This site asks a binder to grip a largely polar surface, where arginines, serines and a histidine already interact well with water and hydrophobic side chains are scarce. It belongs to a DUF1127 domain-containing protein from Lentibacter, and the binder is an antibody Fv. Every structure and binding outcome here comes from computation, not experiment.

Target: MVNTMNYVVSTTSGALNDAIAELVGKAVSLVSNAAEAFALKREYRKTVSELSSLSGRELADLGLNRSSIHAAAFEAVYG

Starting design: VH: QVQLVQSGAEVKKPGASVKVSCKAFGYTFADYATHWVRQAPGQGLEWVGWIYDDDEIYNYAQKFQGRVTMTRDTSISTAYMELSRLRSDDTAVYYCAREKNLTDYFDIWGQGTMVTVSS VL: DIQMTQSPSSVSASVGDRVTIACRASESISSYLNWYQQRPGKAPQLLIYAASTLHSGVPSRFSGSGSGTDFTLTINSLQPEDFATYYCQQAYGSPLTFGGGTKLEIK

Folding the sequences together gives this model.
Amino acid sequence: MVNTMNYVVSTTSGALNDAIAELVGKAVSLVSNAAEAFALKREYRKTVSELSSLSGRELADLGLNRSSIHAAAFEAVYG
Amino acid sequence: QVQLVQSGAEVKKPGASVKVSCKAFGYTFADYATHWVRQAPGQGLEWVGWIYDDDEIYNYAQKFQGRVTMTRDTSISTAYMELSRLRSDDTAVYYCAREKNLTDYFDIWGQGTMVTVSS
Amino acid sequence: DIQMTQSPSSVSASVGDRVTIACRASESISSYLNWYQQRPGKAPQLLIYAASTLHSGVPSRFSGSGSGTDFTLTINSLQPEDFATYYCQQAYGSPLTFGGGTKLEIK
């Protein structure tokens, strides 16, 4: 009984530490992925805003029109 | 028949807001940008901004940043311009205009909406 | 911002006269210059785009010329319906800007 409980506690303690380390790693990865997604969305919005500040002539010089701004910004940021 | 029809004249007090509508007829509204241009009594024309869609594809003249909001409802082919914190020098006729061919010239104009700001 | 200067600010003329209106840009705008006519109490109407191209339905007595910074609108053989205010507008850069206008009055 005592040896079995000590074995279980010792084995459980090592497995618990491994489980905690894995959970911490998953949490860090989730936070990092969310931060990257937010940064990319902000860059997309910034790119759309910059393209929208151009005149129709300036857009045409880039091979764009107002209807293609979303697609161009998406490709530039996520492409 | 291609045309733009605007909402009626407005009388407002300083500090209020006004929302002008511009309904399009005879063309595919979603395919064109709509510009707003104003004209104070006895004065020239002043560009306010444009909207293509209200999901980030719009631009305002710096003078109106923070006070103007342009929106659209494509289901009823209507553009809107809202101007907030009105002051007496906002008294003007407000025109909507269609941009043709991405060259920033205005081939179709609304009839204009007089906005009067007085105490 | 690109500033547009029109001259004269007003002109008096008779039916049948030839009138020239000038527009100058503060920097080169190539040929990205438009002209509008505004009759009293009416919205502006497009006359000319790209400096010299007549909009559909505009009478041939109207013509535009110029490039760079200096542009002109010419009206040959004025008609009664031509008494209006004329505006130039640059389409080269944002913000879009208009000239101050030229009022054409009957003599």

H: and L: mark the antibody's heavy and light chains, each numbered sequentially. Residues without a prefix are the target's.

## H:Glu56

For H:glutamate 56 to glycine, predicted binding is far higher than at the start, and the mutation is kept. H:Gly56 retains the backbone hydrogen bond to Ser52 but gives up the glutamate's packing and salt bridge with Arg45. Neighbouring H:Asp55 takes over Arg45 with a salt bridge and a backbone hydrogen bond, which suggests it is the better-placed partner.

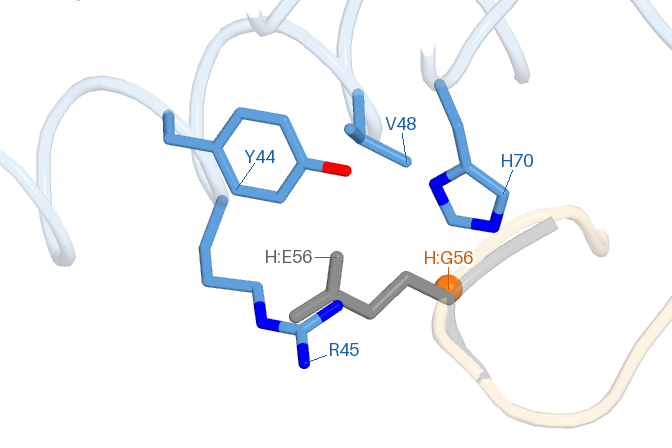
H:glutamate 56 to glycine, with the old side chain gray, the new residue orange, and target Tyr44, Arg45, Val48 and His70 blue. Each close-up shows one of several predicted models, with close polar atoms joined by dashes; some don't hold up in repeat predictions, and the text doesn't count them.

## L:Tyr92

By the model's reckoning, the L:tyrosine 92 to glutamine mutant binds more weakly than the best design so far. The backbone hydrogen bond to Ser55 survives, but packing and backbone bonding with Arg57 go. The ring probably gives that arginine a flat surface to rest on.

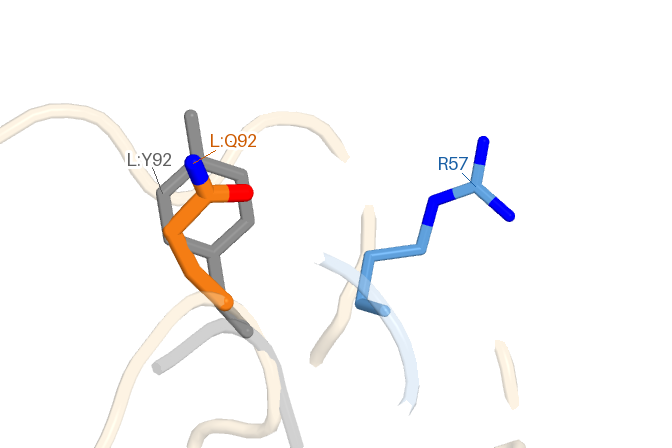
L:tyrosine 92 to glutamine, beside Arg57.

## H:Asp55 and L:Tyr92

Combining H:aspartate 55 to tryptophan with L:tyrosine 92 to isoleucine greatly weakens predicted binding. The pair removes the acid paired with Arg45 and the ring against Arg57. No reliable complex emerges, and either loss could be responsible.

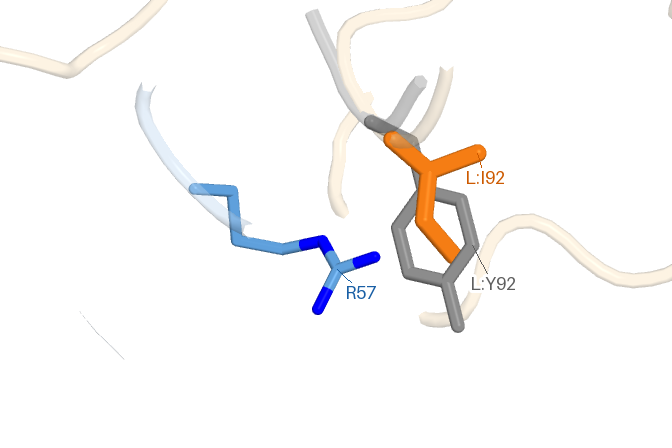
L:tyrosine 92 to isoleucine, beside Arg57.

## H:Gly56

On H:glycine 56 to aspartate, the computed verdict is a loss. The new side chain touches Val48 and hydrogen-bonds to His70, but H:Asp53 loses its own bond to His70 and H:Asp55 lets go of Arg45. Like glutamate here, aspartate seems to cost its neighbours more than it adds.

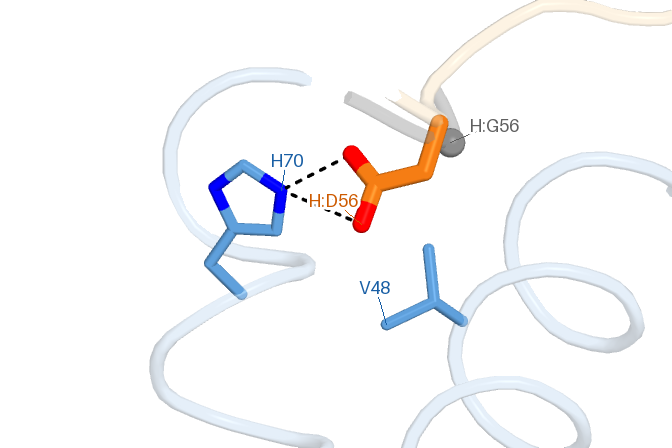
H:glycine 56 to aspartate, with Val48 and His70.

## L:Tyr32 and L:Gly93

The thing to know about L:tyrosine 32 to methionine with L:glycine 93 to leucine is that it greatly weakens the modelled interaction. L:Tyr32 lies against Arg57, while L:Gly93 only grazes Ser55 and Glu58. The mutant's placement is uncertain, and the two effects cannot be separated.

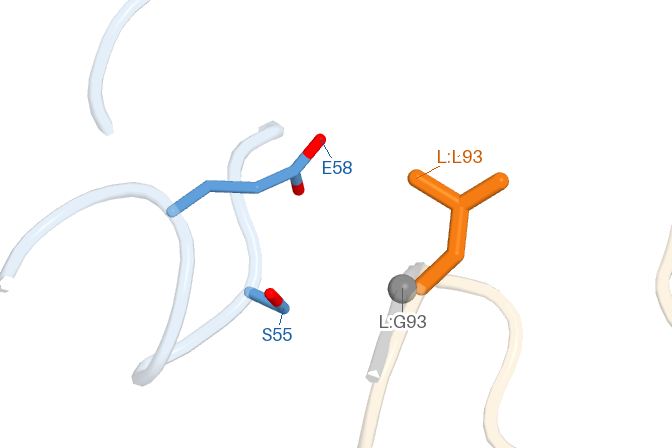
L:glycine 93 to leucine, overlaid on the earlier pose near Ser55 and Glu58.

## L:Tyr92

Computed against the best design so far, L:tyrosine 92 to aspartate is strongly negative for binding, with no dependable pose. An acid might seem a natural partner for Arg57, but charge apparently cannot replace the ring's broad contact.

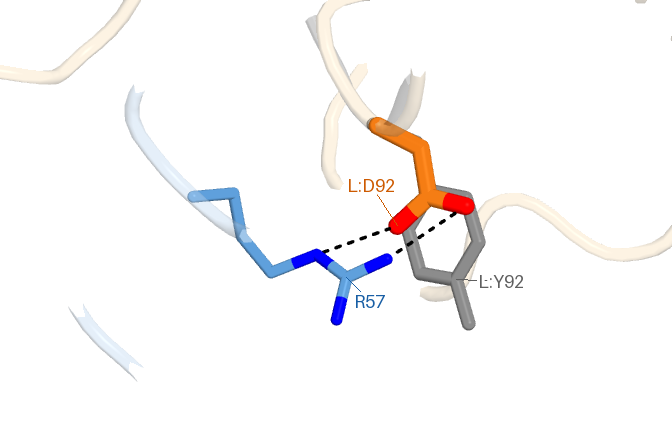
L:tyrosine 92 to aspartate, beside Arg57.

## H:Tyr58

For H:tyrosine 58 to threonine, predicted binding is far lower, and the complex is poorly defined. The tyrosine only brushes Ser52, so target contacts do not explain the drop. It may support the shape of CDR-H2.

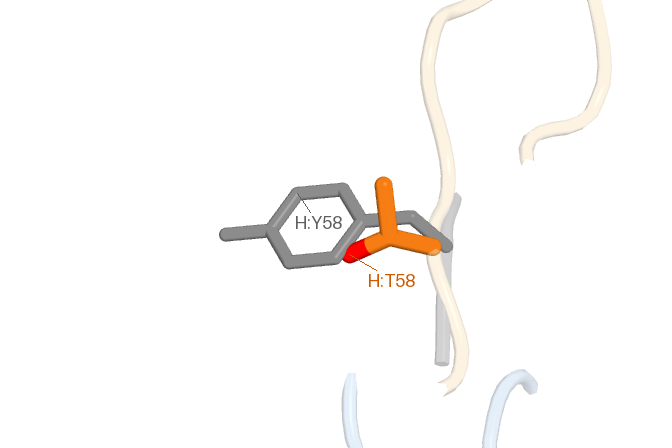
H:tyrosine 58 to threonine, overlaid on the earlier pose, with no target residue close enough to draw.

## H:Trp50 and H:Asp104

By the model's reckoning, H:tryptophan 50 to glutamate with H:aspartate 104 to methionine makes a far weaker binder, with no trustworthy pose. The tryptophan covers Ser52 and Arg66, while the aspartate salt-bridges Arg66 and hydrogen-bonds to the Gly56 backbone. Together the mutations probably dismantle the setting for Arg66.

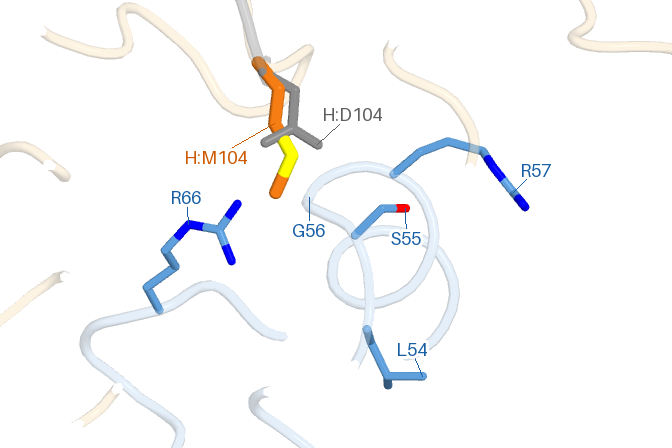
H:aspartate 104 to methionine, overlaid on the earlier pose near Gly56, Arg57 and Arg66.

## H:Asn101 and L:Tyr32

Pairing H:asparagine 101 to tyrosine with L:tyrosine 32 to histidine sharply weakens predicted binding and leaves the pose unresolved. H:Asn101 has no stable target contact, whereas L:Tyr32 rests on Arg57. A smaller ring there may be the cause, but so may new bulk in CDR-H3.

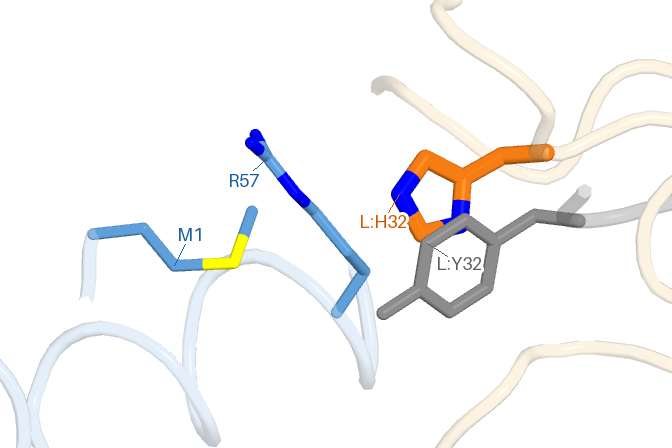
L:tyrosine 32 to histidine, with Met1 and Arg57.

## H:Tyr32 and H:Gly56

On H:tyrosine 32 to histidine with H:glycine 56 to aspartate, the computed verdict is a loss. Neither H:Tyr32 nor H:His32 steadily touches the target. H:Asp56 again reaches Val48 and His70 while the H:Asp53 bond to His70 and the H:Asp55 bonds to Arg45 disappear, which is probably explanation enough.

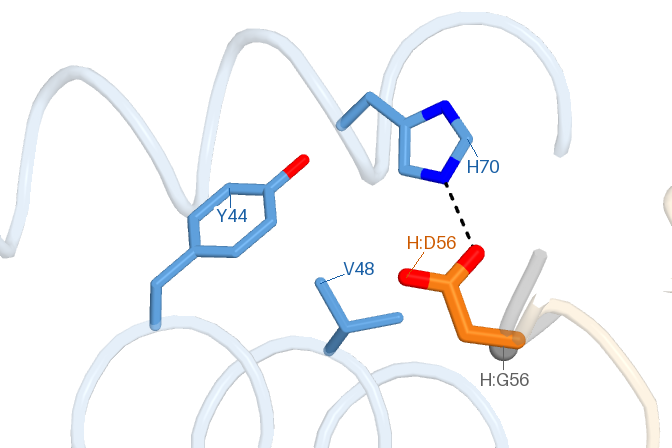
H:glycine 56 to aspartate, with Tyr44, Val48 and His70.

## H:Ile57

The thing to know about H:isoleucine 57 to tyrosine is that it severely weakens the predicted interaction. Isoleucine nestles against Ile69 and His70, where a long aromatic side chain may not fit. The mutant's pose is too uncertain to confirm this.

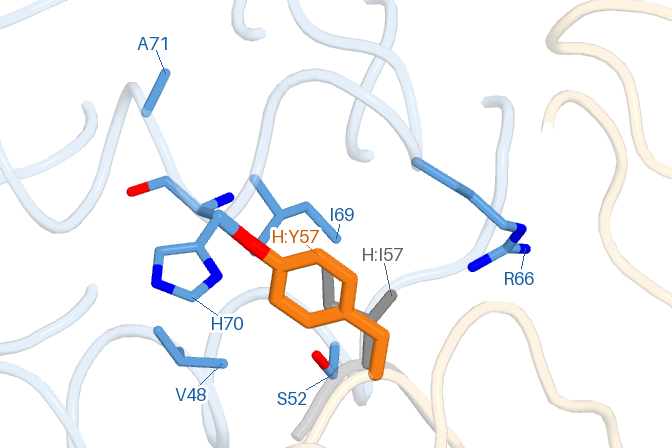
H:isoleucine 57 to tyrosine, with Val48, Arg66, Ile69 and His70.

## H:Ile57 and H:Leu102

Computed against the best design so far, H:isoleucine 57 to glutamine with H:leucine 102 to aspartate is negative for binding. H:Gln57 stays against Ile69 and His70 and adds hydrogen bonds to His70 and the Arg66 backbone. H:Asp102 touches Arg66 as well as Asn65. However, H:Asp55 loses Arg45, which may outweigh these additions.

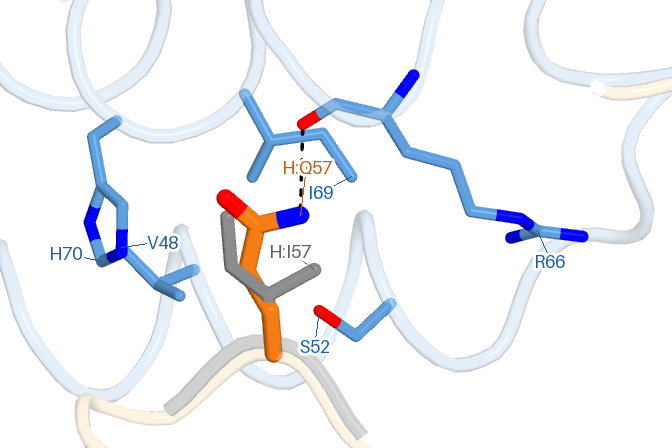
H:isoleucine 57 to glutamine, with Arg66, Ile69 and His70.

## L:Tyr92

For L:tyrosine 92 to glutamate, predicted binding is far lower, and no clear complex forms in the model. The longer acid fares like aspartate and worse than neutral glutamine, suggesting that negative charge here compounds the loss of the ring on Arg57.

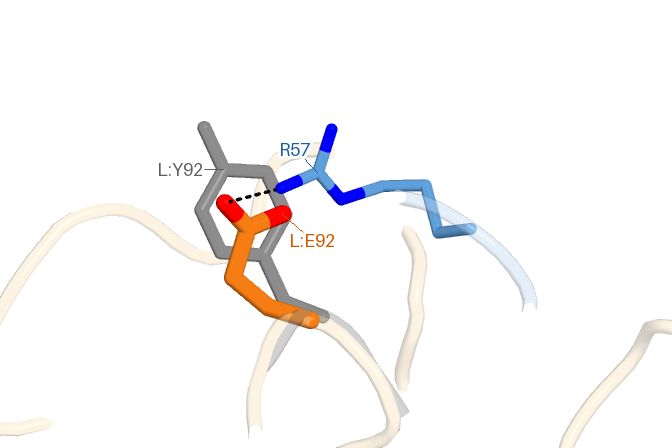
L:tyrosine 92 to glutamate, beside Arg57.

## H:Leu102 and L:Gly93

By the model's reckoning, H:leucine 102 to aspartate with L:glycine 93 to arginine makes a stronger binder than the best design so far, and both mutations are kept. Where leucine touches only Asn65, H:Asp102 adds packing and a salt bridge with Arg66. L:Arg93 lies against Glu58, which glycine hardly reaches, and L:Ser94 gains a backbone hydrogen bond to that glutamate. Both new charges complement the target, but neither mutation is tested alone.

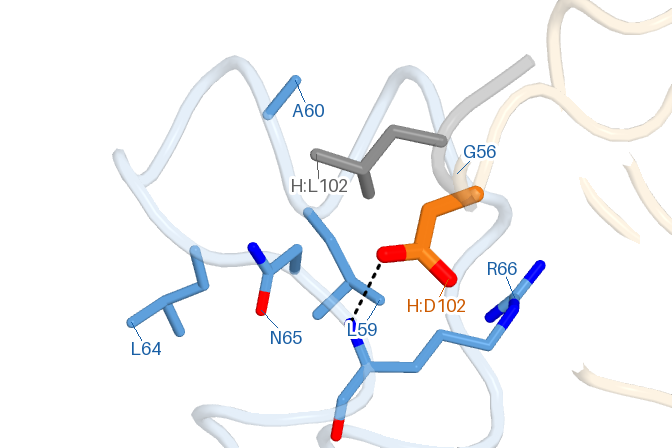
H:leucine 102 to aspartate, with Gly56, Asn65 and Arg66.

## H:Trp50

Changing H:tryptophan 50 to tyrosine improves predicted binding and is carried forward. A ring remains against Arg66, and the tyrosine hydrogen-bonds to Arg66 and the Ser52 backbone. These bonds appear to outweigh the contacts that H:Gly56 and H:Asn59 lose with Ser52.

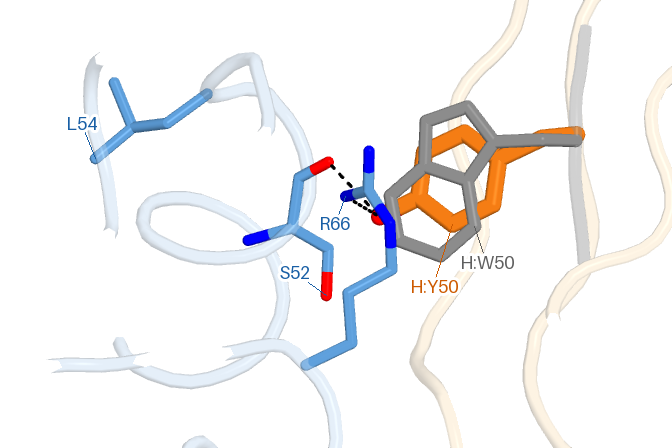
H:tryptophan 50 to tyrosine, with Ser52, Leu54 and Arg66.

## H:Asp102

On H:aspartate 102 to glutamine, the computed verdict is neutral, so aspartate stays. In the best design so far, H:Asp102 now bonds to the Arg66 backbone instead of forming a salt bridge. Glutamine keeps that bond and the packing with Asn65 and Arg66, and also bonds to the Ser67 backbone. Charge here seems dispensable.

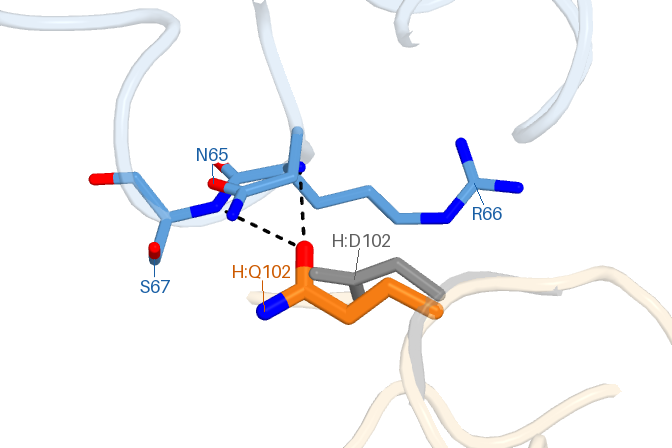
H:aspartate 102 to glutamine, with Asn65, Arg66 and Ser67.

## What the predictions favor

The best design overall carries H:Tyr50, H:Gly56, H:Asp102 and L:Arg93. It is predicted to bind far better than the start, with a confidently modelled interface.

Final design: VH: QVQLVQSGAEVKKPGASVKVSCKAFGYTFADYATHWVRQAPGQGLEWVGYIYDDDGIYNYAQKFQGRVTMTRDTSISTAYMELSRLRSDDTAVYYCAREKNDTDYFDIWGQGTMVTVSS VL: DIQMTQSPSSVSASVGDRVTIACRASESISSYLNWYQQRPGKAPQLLIYAASTLHSGVPSRFSGSGSGTDFTLTINSLQPEDFATYYCQQAYRSPLTFGGGTKLEIK

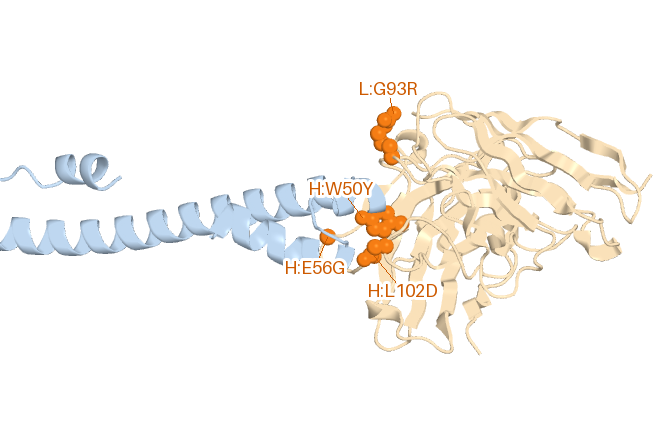
The final complex, with the target pale blue, the binder pale orange and side chains that differ from the start as orange spheres.

The predictions favor a binder organized around the target's arginines. Arg66 takes a hydrogen-bonding ring at H:Tyr50, packing from H:Tyr52, and acids at H:Glu99 and H:Asp104. Arg57 takes the aromatic surfaces of L:Tyr32 and L:Tyr92. Arg45 pairs with H:Asp55, with glycine next door. Around these, H:Ile57 offers a compact hydrophobic contact to Ile69 and His70, H:Asp53 bonds to His70, and L:Arg93 meets Glu58. H:Asp102 and H:Gln102 serve about equally.

The predictions disfavor acids replacing H:Gly56 or L:Tyr92, a bulky ring replacing H:Ile57, and loss of the rings at L:Tyr92 or H:Tyr58. Extra hydrogen bonds look like a poor trade when H:Asp55 loses Arg45 in return.